The target is a bacterial cupin type-2 domain-containing protein: MEPVNIENLKQFSKEGFRPNIIYMGTRFKIPLICMEDGQFIPPHPSAAGIFYVVEGTAEFTIVGEVKEVGAGSIVIASHGTERGIKAKGRLVVIAFHIT

The starting binder is a nanobody, numbered sequentially along its chain: QVKLEESGGGLVQAGGSLRLSCAASERTLSNKIWAWFRQAPGAEREFVAVINGGTGITYYADSVKGRFTISRDNAKVTVYLQMNNLKREDTAVYFCAVKLHSGYNDKEEAYNYWGQGTQVTVSS

This is the structural model for those sequences.
Amino acid sequence: MEPVNIENLKQFSKEGFRPNIIYMGTRFKIPLICMEDGQFIPPHPSAAGIFYVVEGTAEFTIVGEVKEVGAGSIVIASHGTERGIKAKGRLVVIAFHIT
Amino acid sequence: QVKLEESGGGLVQAGGSLRLSCAASERTLSNKIWAWFRQAPGAEREFVAVINGGTGITYYADSVKGRFTISRDNAKVTVYLQMNNLKREDTAVYFCAVKLHSGYNDKEEAYNYWGQGTQVTVSS
């Protein structure tokens, strides 16, 4: 498969947030999450996930604990754990969901 | 013209409870994003809670978690805010708002329709 450059895939919308799914396979998927200030994904249980903050600042909520993290941070949520993401300013996160 | 009407505000002693209601004039709003905001005297309007009318998924500001519950009745096109264990700091005008586009947002600028507000006063 050809390498993917995420800089060409960043998409923002002030009206509504929608992840750009870079890859969808049977074992994992890779959404690219681009958010404007104030946009968020409420805490919810989901598959195991690895989140890398590409740019900006995020408030991650993991099992009720809020942690503010910036670019270069990795956040890991085990399968079934509650996780949420809120943008503090413009935010880019690449996620790896293990199915 | 879309109208949102809040009700249920009033005077309550600290530790008490109130239930706010917000009814919409248009059934097409039932599955949209609904939120409560509040504004204390001299303060900016702040986010309180949000519910997705379609999925029922909710989110709360940290200051009200565990005390407030947002819920919906899609048949009545109405959203509620159950406020328990009220504190003096909860005194404010409470506003109902609806956002037409999908996606959660805690900024007032993202919301399209607003009610007139209902006063909640918590006495010590």

The site on the target combines strand residues Gly38, Gln39, Phe40 and Lys86 with loop residues Lys14 to Pro19, Asp37, Pro42 and Pro43. The nanobody meets it with CDR2 and CDR3, and all changes are in the nanobody. Every structure and outcome here comes from computer prediction, and none has been confirmed by experiment.

## Mutant 1: positions 104, 105 and 106

With threonine in place of Tyr104, tyrosine in place of Asn105 and glutamate in place of Asp106, predicted affinity is far lower than the starting design's. In the original CDR3, Tyr104 and Asp106 make backbone hydrogen bonds with target Phe40 and Gly38, while Asn105 lies against Gly38 and Gln39. The mutant has no reliable pose, perhaps because this whole paired stretch is disturbed.

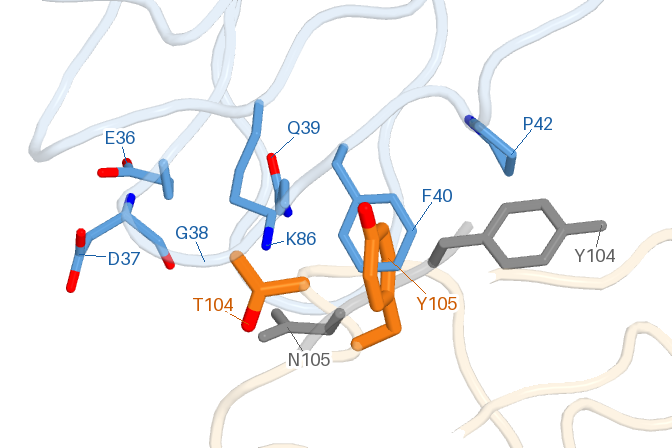
Thr104 and Tyr105 overlaid on the earlier pose near target Gln39 and Phe40, with old side chains gray, new ones orange and target residues blue. Each close-up shows one of several predicted models, with close polar atoms joined by dashes; the text counts only contacts that most of the models share.

## Mutant 2: positions 50, 101 and 105

Methionine in place of Val50, glutamate in place of His101 and lysine in place of Asn105 give a mutant predicted to bind much more weakly. Val50 in CDR2 grazes target Phe40, and His101 hydrogen-bonds to target Glu15. Two neighbouring glutamates could repel, but without a dependable pose the cause stays open.

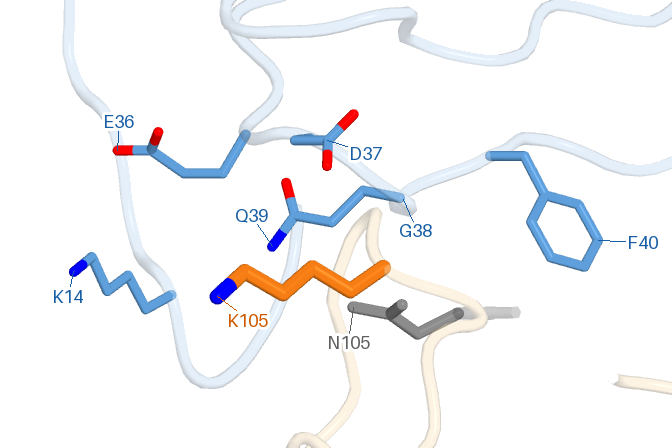
Lys105 overlaid on the earlier pose near target Gly38 and Gln39.

## Mutant 3: positions 102 and 104

Predicted affinity is far lower with valine in place of Ser102 and aspartate in place of Tyr104. Ser102 only brushes the target's Glu15 loop, whereas Tyr104 covers target Phe40 and Pro42. No credible complex emerges, and a carboxylate seems poorly suited to that hydrophobic patch.

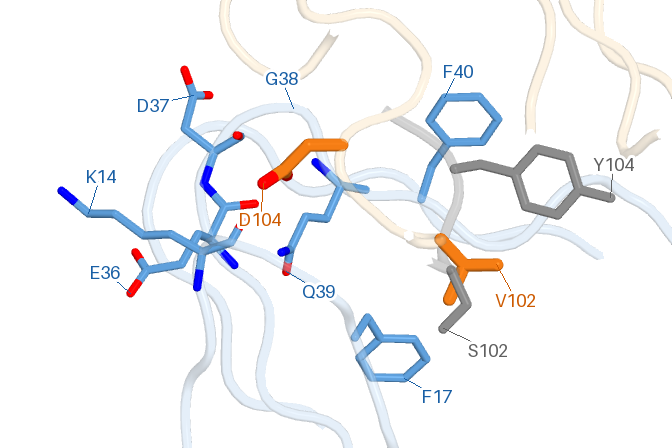
Val102 and Asp104 overlaid on the earlier pose near target Phe17 and Phe40.

## Mutant 4: positions 99, 101 and 105

With asparagine in place of Lys99, glycine in place of His101 and threonine in place of Asn105, the nanobody is predicted to bind more tightly. Asn99 keeps the hydrogen bond to the backbone of target Glu15, Gly101 gives up the histidine's bond to that residue, and Thr105 rests on target Gln39 but no longer Gly38. These contacts don't explain the gain, though smaller side chains may let CDR3 settle more easily. This becomes the best design so far, and all three changes carry forward.

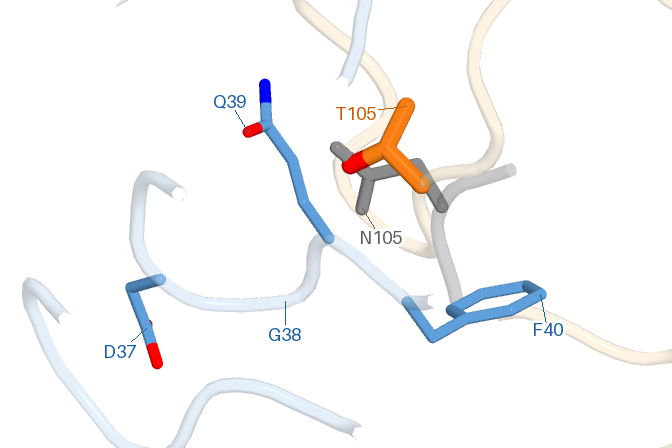
Threonine in place of Asn105, near target Gly38 and Gln39.

## Mutant 5: position 59

Isoleucine in place of Tyr59 makes predicted affinity much lower than that of the best design so far. This CDR2 tyrosine lies against target Phe40 and Pro43, and the isoleucine mutant cannot be placed reliably. Hydrophobicity alone seems insufficient, so the ring's flat shape and reach probably matter.

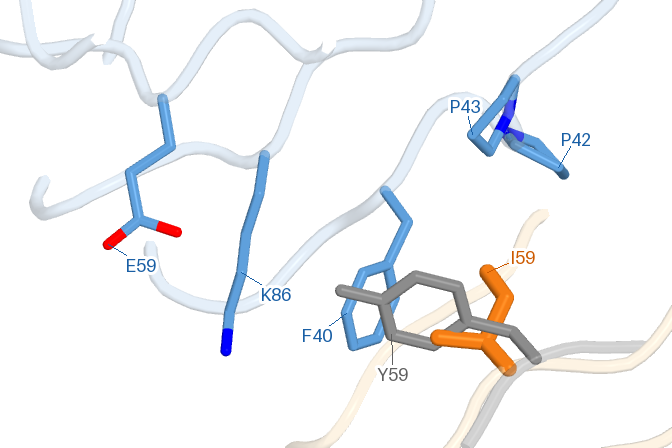
Isoleucine in place of Tyr59, near target Phe40 and Pro43.

## Mutant 6: positions 50, 105 and 110

This mutant has phenylalanine in place of Val50, valine in place of Thr105 and aspartate in place of Ala110, and is predicted to bind far more weakly. Val50 now sits against target Phe40, while Ala110 in CDR3 skims target Lys14 and Glu15. Crowding at either spot, or losing the threonine hydroxyl, could explain why the pose becomes uncertain.

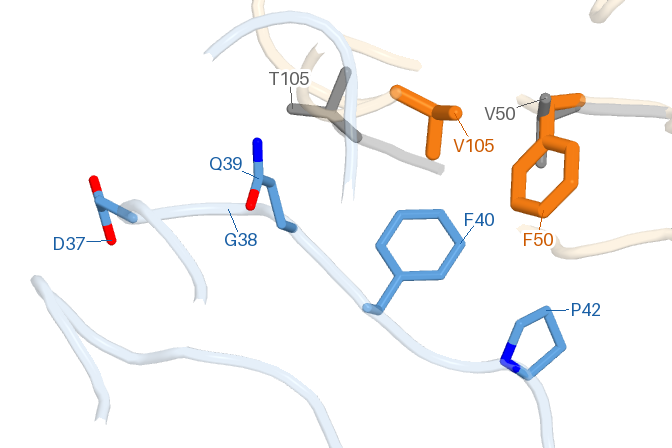
Val105 and Phe50 overlaid on the earlier pose near target Gln39 and Phe40.

## Mutant 7: positions 50 and 106

Aspartate in place of Val50 and glutamate in place of Asp106 leave predicted affinity much lower. The first puts a charge where valine meets target Phe40. The second lengthens a residue that fits against target Gly38 and forms a salt bridge with target Lys86. Either could account for the lack of a settled pose.

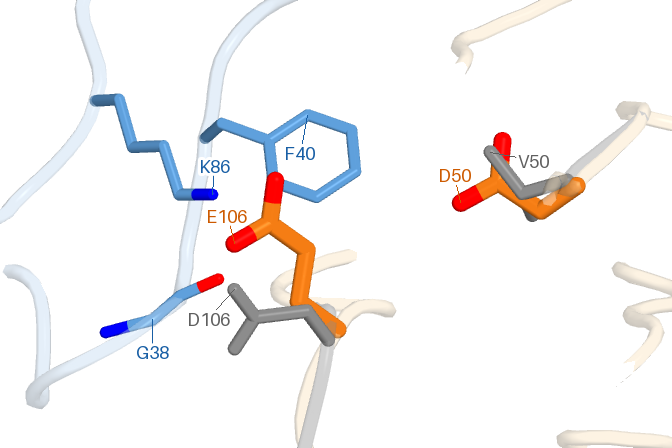
Glu106 and Asp50 overlaid on the earlier pose near target Phe40 and Lys86.

## Mutant 8: positions 59, 101 and 103

With tryptophan in place of Tyr59, lysine in place of Gly101 and leucine in place of Gly103, the design is predicted to bind much more weakly. Tyr59 already covers target Phe40 and Pro43, and both glycines skirt the target's Glu15 loop. Every change adds bulk, which may be why no convincing complex forms.

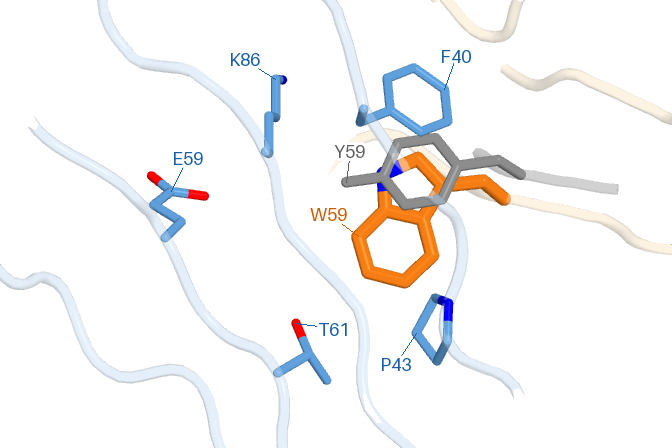
Tryptophan in place of Tyr59, near target Phe40 and Pro43.

## Mutant 9: positions 103 and 107

Predicted affinity is far lower with glutamate in place of Gly103 and tyrosine in place of Lys107. Tyrosine cannot reproduce the lysine's salt bridge with target Asp37, and glutamate brings negative charge close to target Glu15. Both are plausible causes, but there is no trustworthy pose to check.

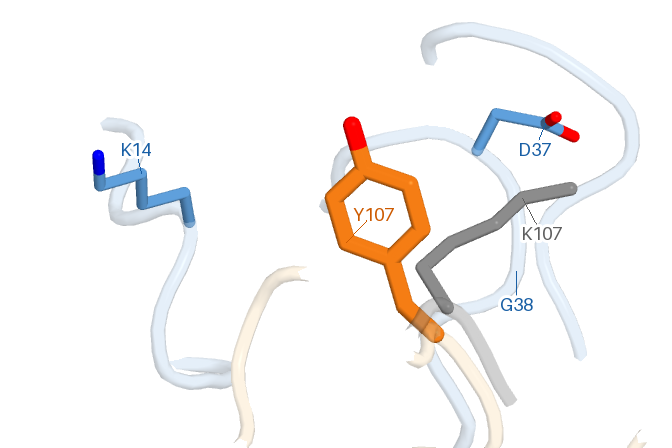
Tyr107 overlaid on the earlier pose near target Asp37 and Gly38.

## Mutant 10: positions 30 and 106

Valine in place of Ser30 and asparagine in place of Asp106 give higher predicted affinity. Position 30, in CDR1, has no lasting target contact before or after. Asn106 keeps the backbone hydrogen bond and packing with target Gly38 but loses the salt bridge to target Lys86, so that bridge appears dispensable. A neutral amide may be cheaper to bury, though neither change is tested alone. Both are kept in the new best design so far.

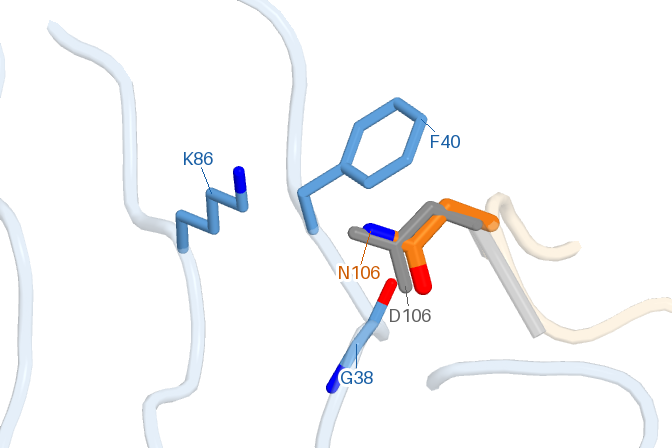
Asparagine in place of Asp106, near target Gly38 and Lys86.

## Mutant 11: positions 55, 105 and 106

With aspartate in place of Thr55, serine in place of Thr105 and aspartate in place of Asn106, the mutant is predicted to bind more weakly. Position 55 in CDR2 stays clear of the target, Ser105 still meets target Gln39, and Asp106 restores the bridge to target Lys86. Meanwhile, Tyr59 loses a contact it had picked up with target Pro42. The regained bridge evidently doesn't offset the combined cost.

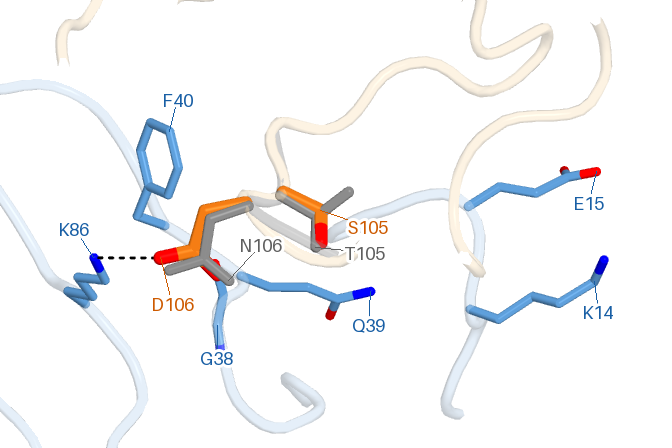
Ser105 and Asp106 near target Gly38, Gln39 and Lys86.

## Mutant 12: position 105

Phenylalanine in place of Thr105 is predicted to bind much more weakly. Threonine nestles against target Gln39, while the phenylalanine mutant has no dependable pose. A large nonpolar ring probably fits poorly beside that polar side chain.

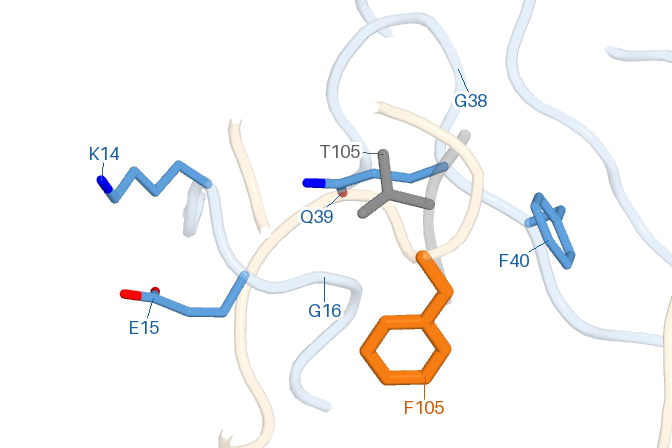
Phe105 overlaid on the earlier pose near target Gln39.

## Mutant 13: positions 59, 105 and 106

Asparagine in place of Tyr59, lysine in place of Thr105 and leucine in place of Asn106 make predicted affinity far lower. The ring covering target Phe40, Pro42 and Pro43 is gone, and bigger residues replace those lying on target Gln39 and Gly38. The pose is unreliable, and no single change can be blamed.

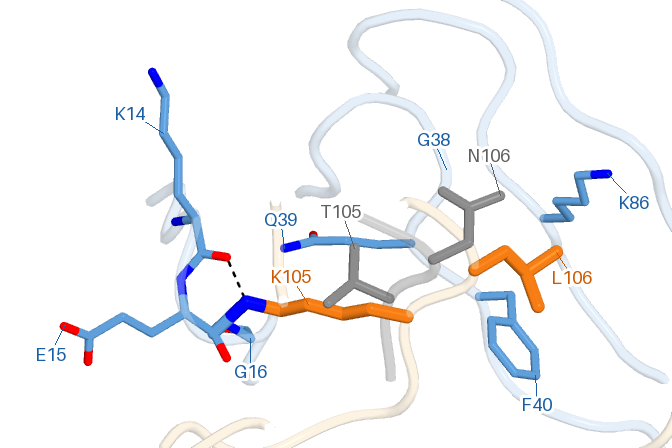
Lys105 and Leu106 near target Gly38, Gln39 and Lys86.

## Mutant 14: position 110

With serine in place of Ala110, predicted affinity is lower. Alanine only skims target Lys14 and Glu15, whereas serine hydrogen-bonds to the backbone of Lys14. The new bond brings no net benefit, possibly because the extra atom holds CDR3 in a less favorable position.

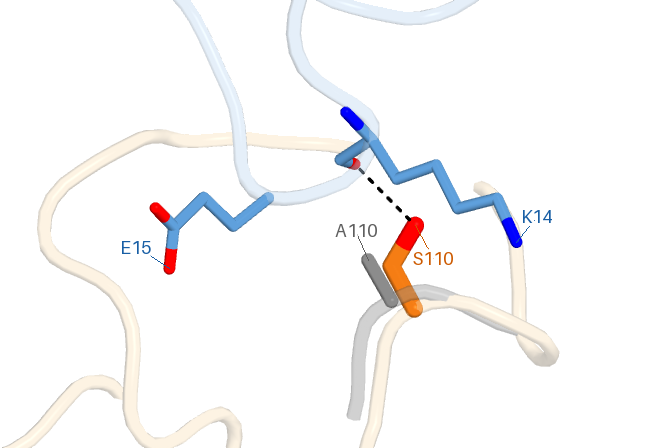
Serine in place of Ala110, near target Lys14 and Glu15.

## Mutant 15: positions 101 and 106

Serine in place of Gly101 and threonine in place of Asn106 give a design predicted to bind far more weakly, with no secure pose. Gly101 borders target Glu15, and Asn106 pairs with the backbone of target Gly38. Losing glycine's flexibility, or adding a branch next to that backbone bond, might distort the loop.

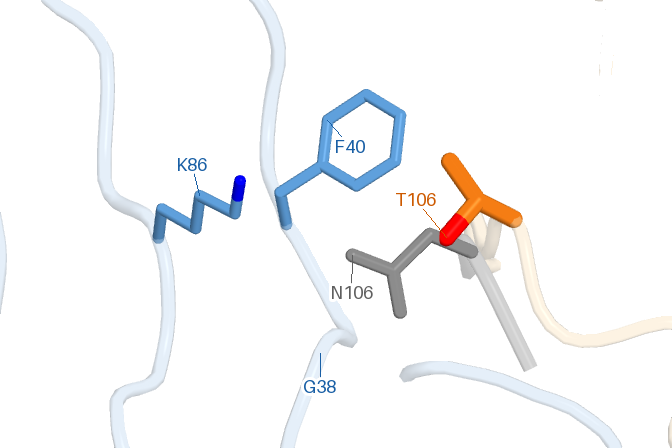
Threonine in place of Asn106, near target Gly38 and Phe40.

## Mutant 16: position 105

Predicted affinity is much lower with isoleucine in place of Thr105. Isoleucine shares threonine's branching but is larger and nonpolar, and the mutant cannot be placed with confidence. Branching alone appears insufficient beside target Gln39.

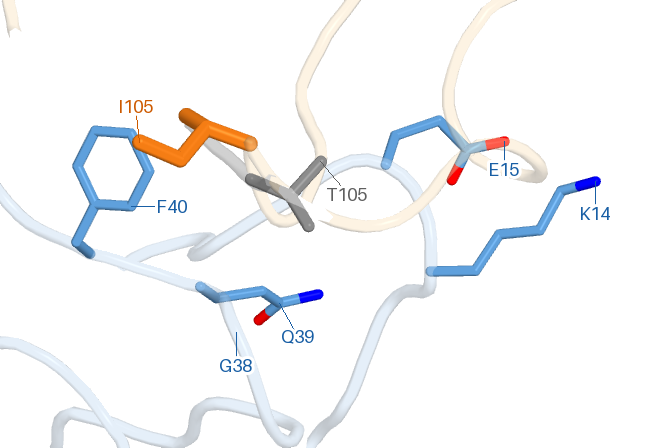
Ile105 overlaid on the earlier pose near target Gln39.

## Mutant 17: position 110

With glycine in place of Ala110, the nanobody is predicted to bind more tightly. Glycine still only grazes target Lys14 and Glu15, but the binder's Asn99 now packs against Glu15 as well as hydrogen-bonding to it. Removing the methyl may let the two loops sit closer, which also fits the serine result. Gly110 joins the best design so far.

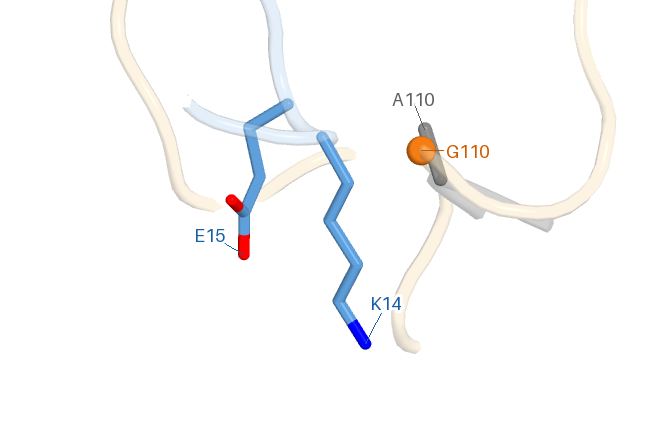
Glycine in place of Ala110, near target Lys14 and Glu15.

## Mutant 18: positions 104 and 110

Phenylalanine in place of both Tyr104 and Gly110 makes predicted affinity far lower. Position 104 loses only a hydroxyl from the ring that covers target Phe40 and Pro42, while 110 gains a whole ring beside target Lys14 and Glu15. Crowding at 110 seems the likelier cause, but the pose is uncertain and the hydroxyl may matter too.

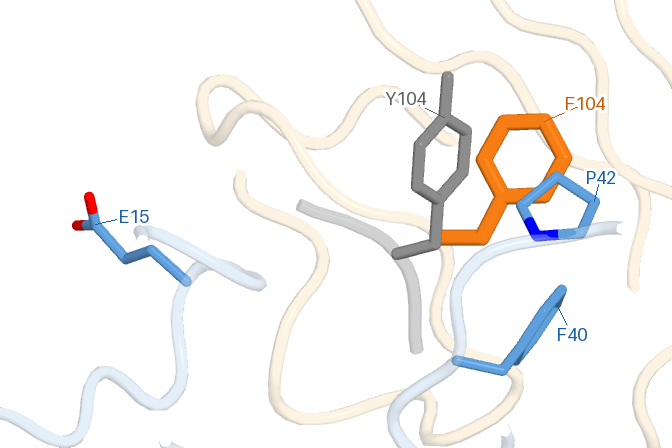
Phenylalanine in place of Tyr104, near target Phe40 and Pro42.

## Mutant 19: position 105

Valine in place of Thr105 is predicted to bind much more weakly, and no reliable pose remains. Valine nearly matches threonine's shape, with a methyl replacing the hydroxyl. That suggests polarity matters beside target Gln39, although threonine's modelled contacts show no hydrogen bond to explain it.

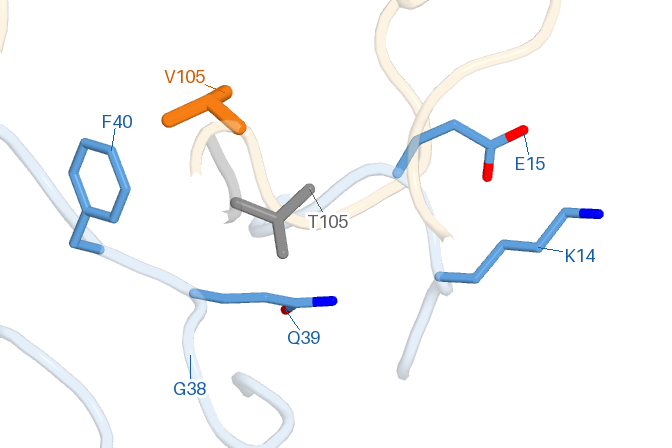
Val105 overlaid on the earlier pose near target Gln39.

## The resulting design

The best design overall is mutant 17: QVKLEESGGGLVQAGGSLRLSCAASERTLVNKIWAWFRQAPGAEREFVAVINGGTGITYYADSVKGRFTISRDNAKVTVYLQMNNLKREDTAVYFCAVNLGSGYTNKEEGYNYWGQGTQVTVSS

It differs from the start by Val30, Asn99, Gly101, Thr105, Asn106 and Gly110. It has a confidently modelled interface and is predicted to bind much more tightly than the starting nanobody.

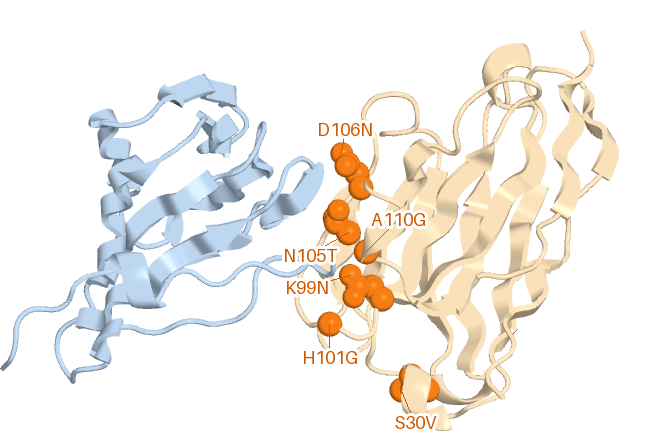
The whole final complex, with the target pale blue, the binder pale orange and changed side chains as orange spheres.

## What this target wants

The predictions favor a CDR3 that pairs backbones with the target strand, Tyr104 with Phe40 and Asn106 with Gly38. The target's hydrophobic patch of Phe40, Pro42 and Pro43 is covered by the binder's Val50, Ile57, Tyr59 and Tyr104, and the evidence for keeping a ring is clearest at 59. Position 105 suits a small polar residue, with threonine in the best design. Neutral Asn106 and the salt bridge from Lys107 to target Asp37 also look worth keeping, though neither is tested alone.

Along the target's Lys14–Phe17 loop, the predictions favor little bulk: Asn99 bonding to Glu15, glycine at 110 and, less certainly, glycines at 101 and 103. Avoid nonpolar residues at 105, larger ones at 110 and, probably, acids against the hydrophobic patch. An added hydrogen bond or salt bridge does not by itself mean higher predicted affinity here.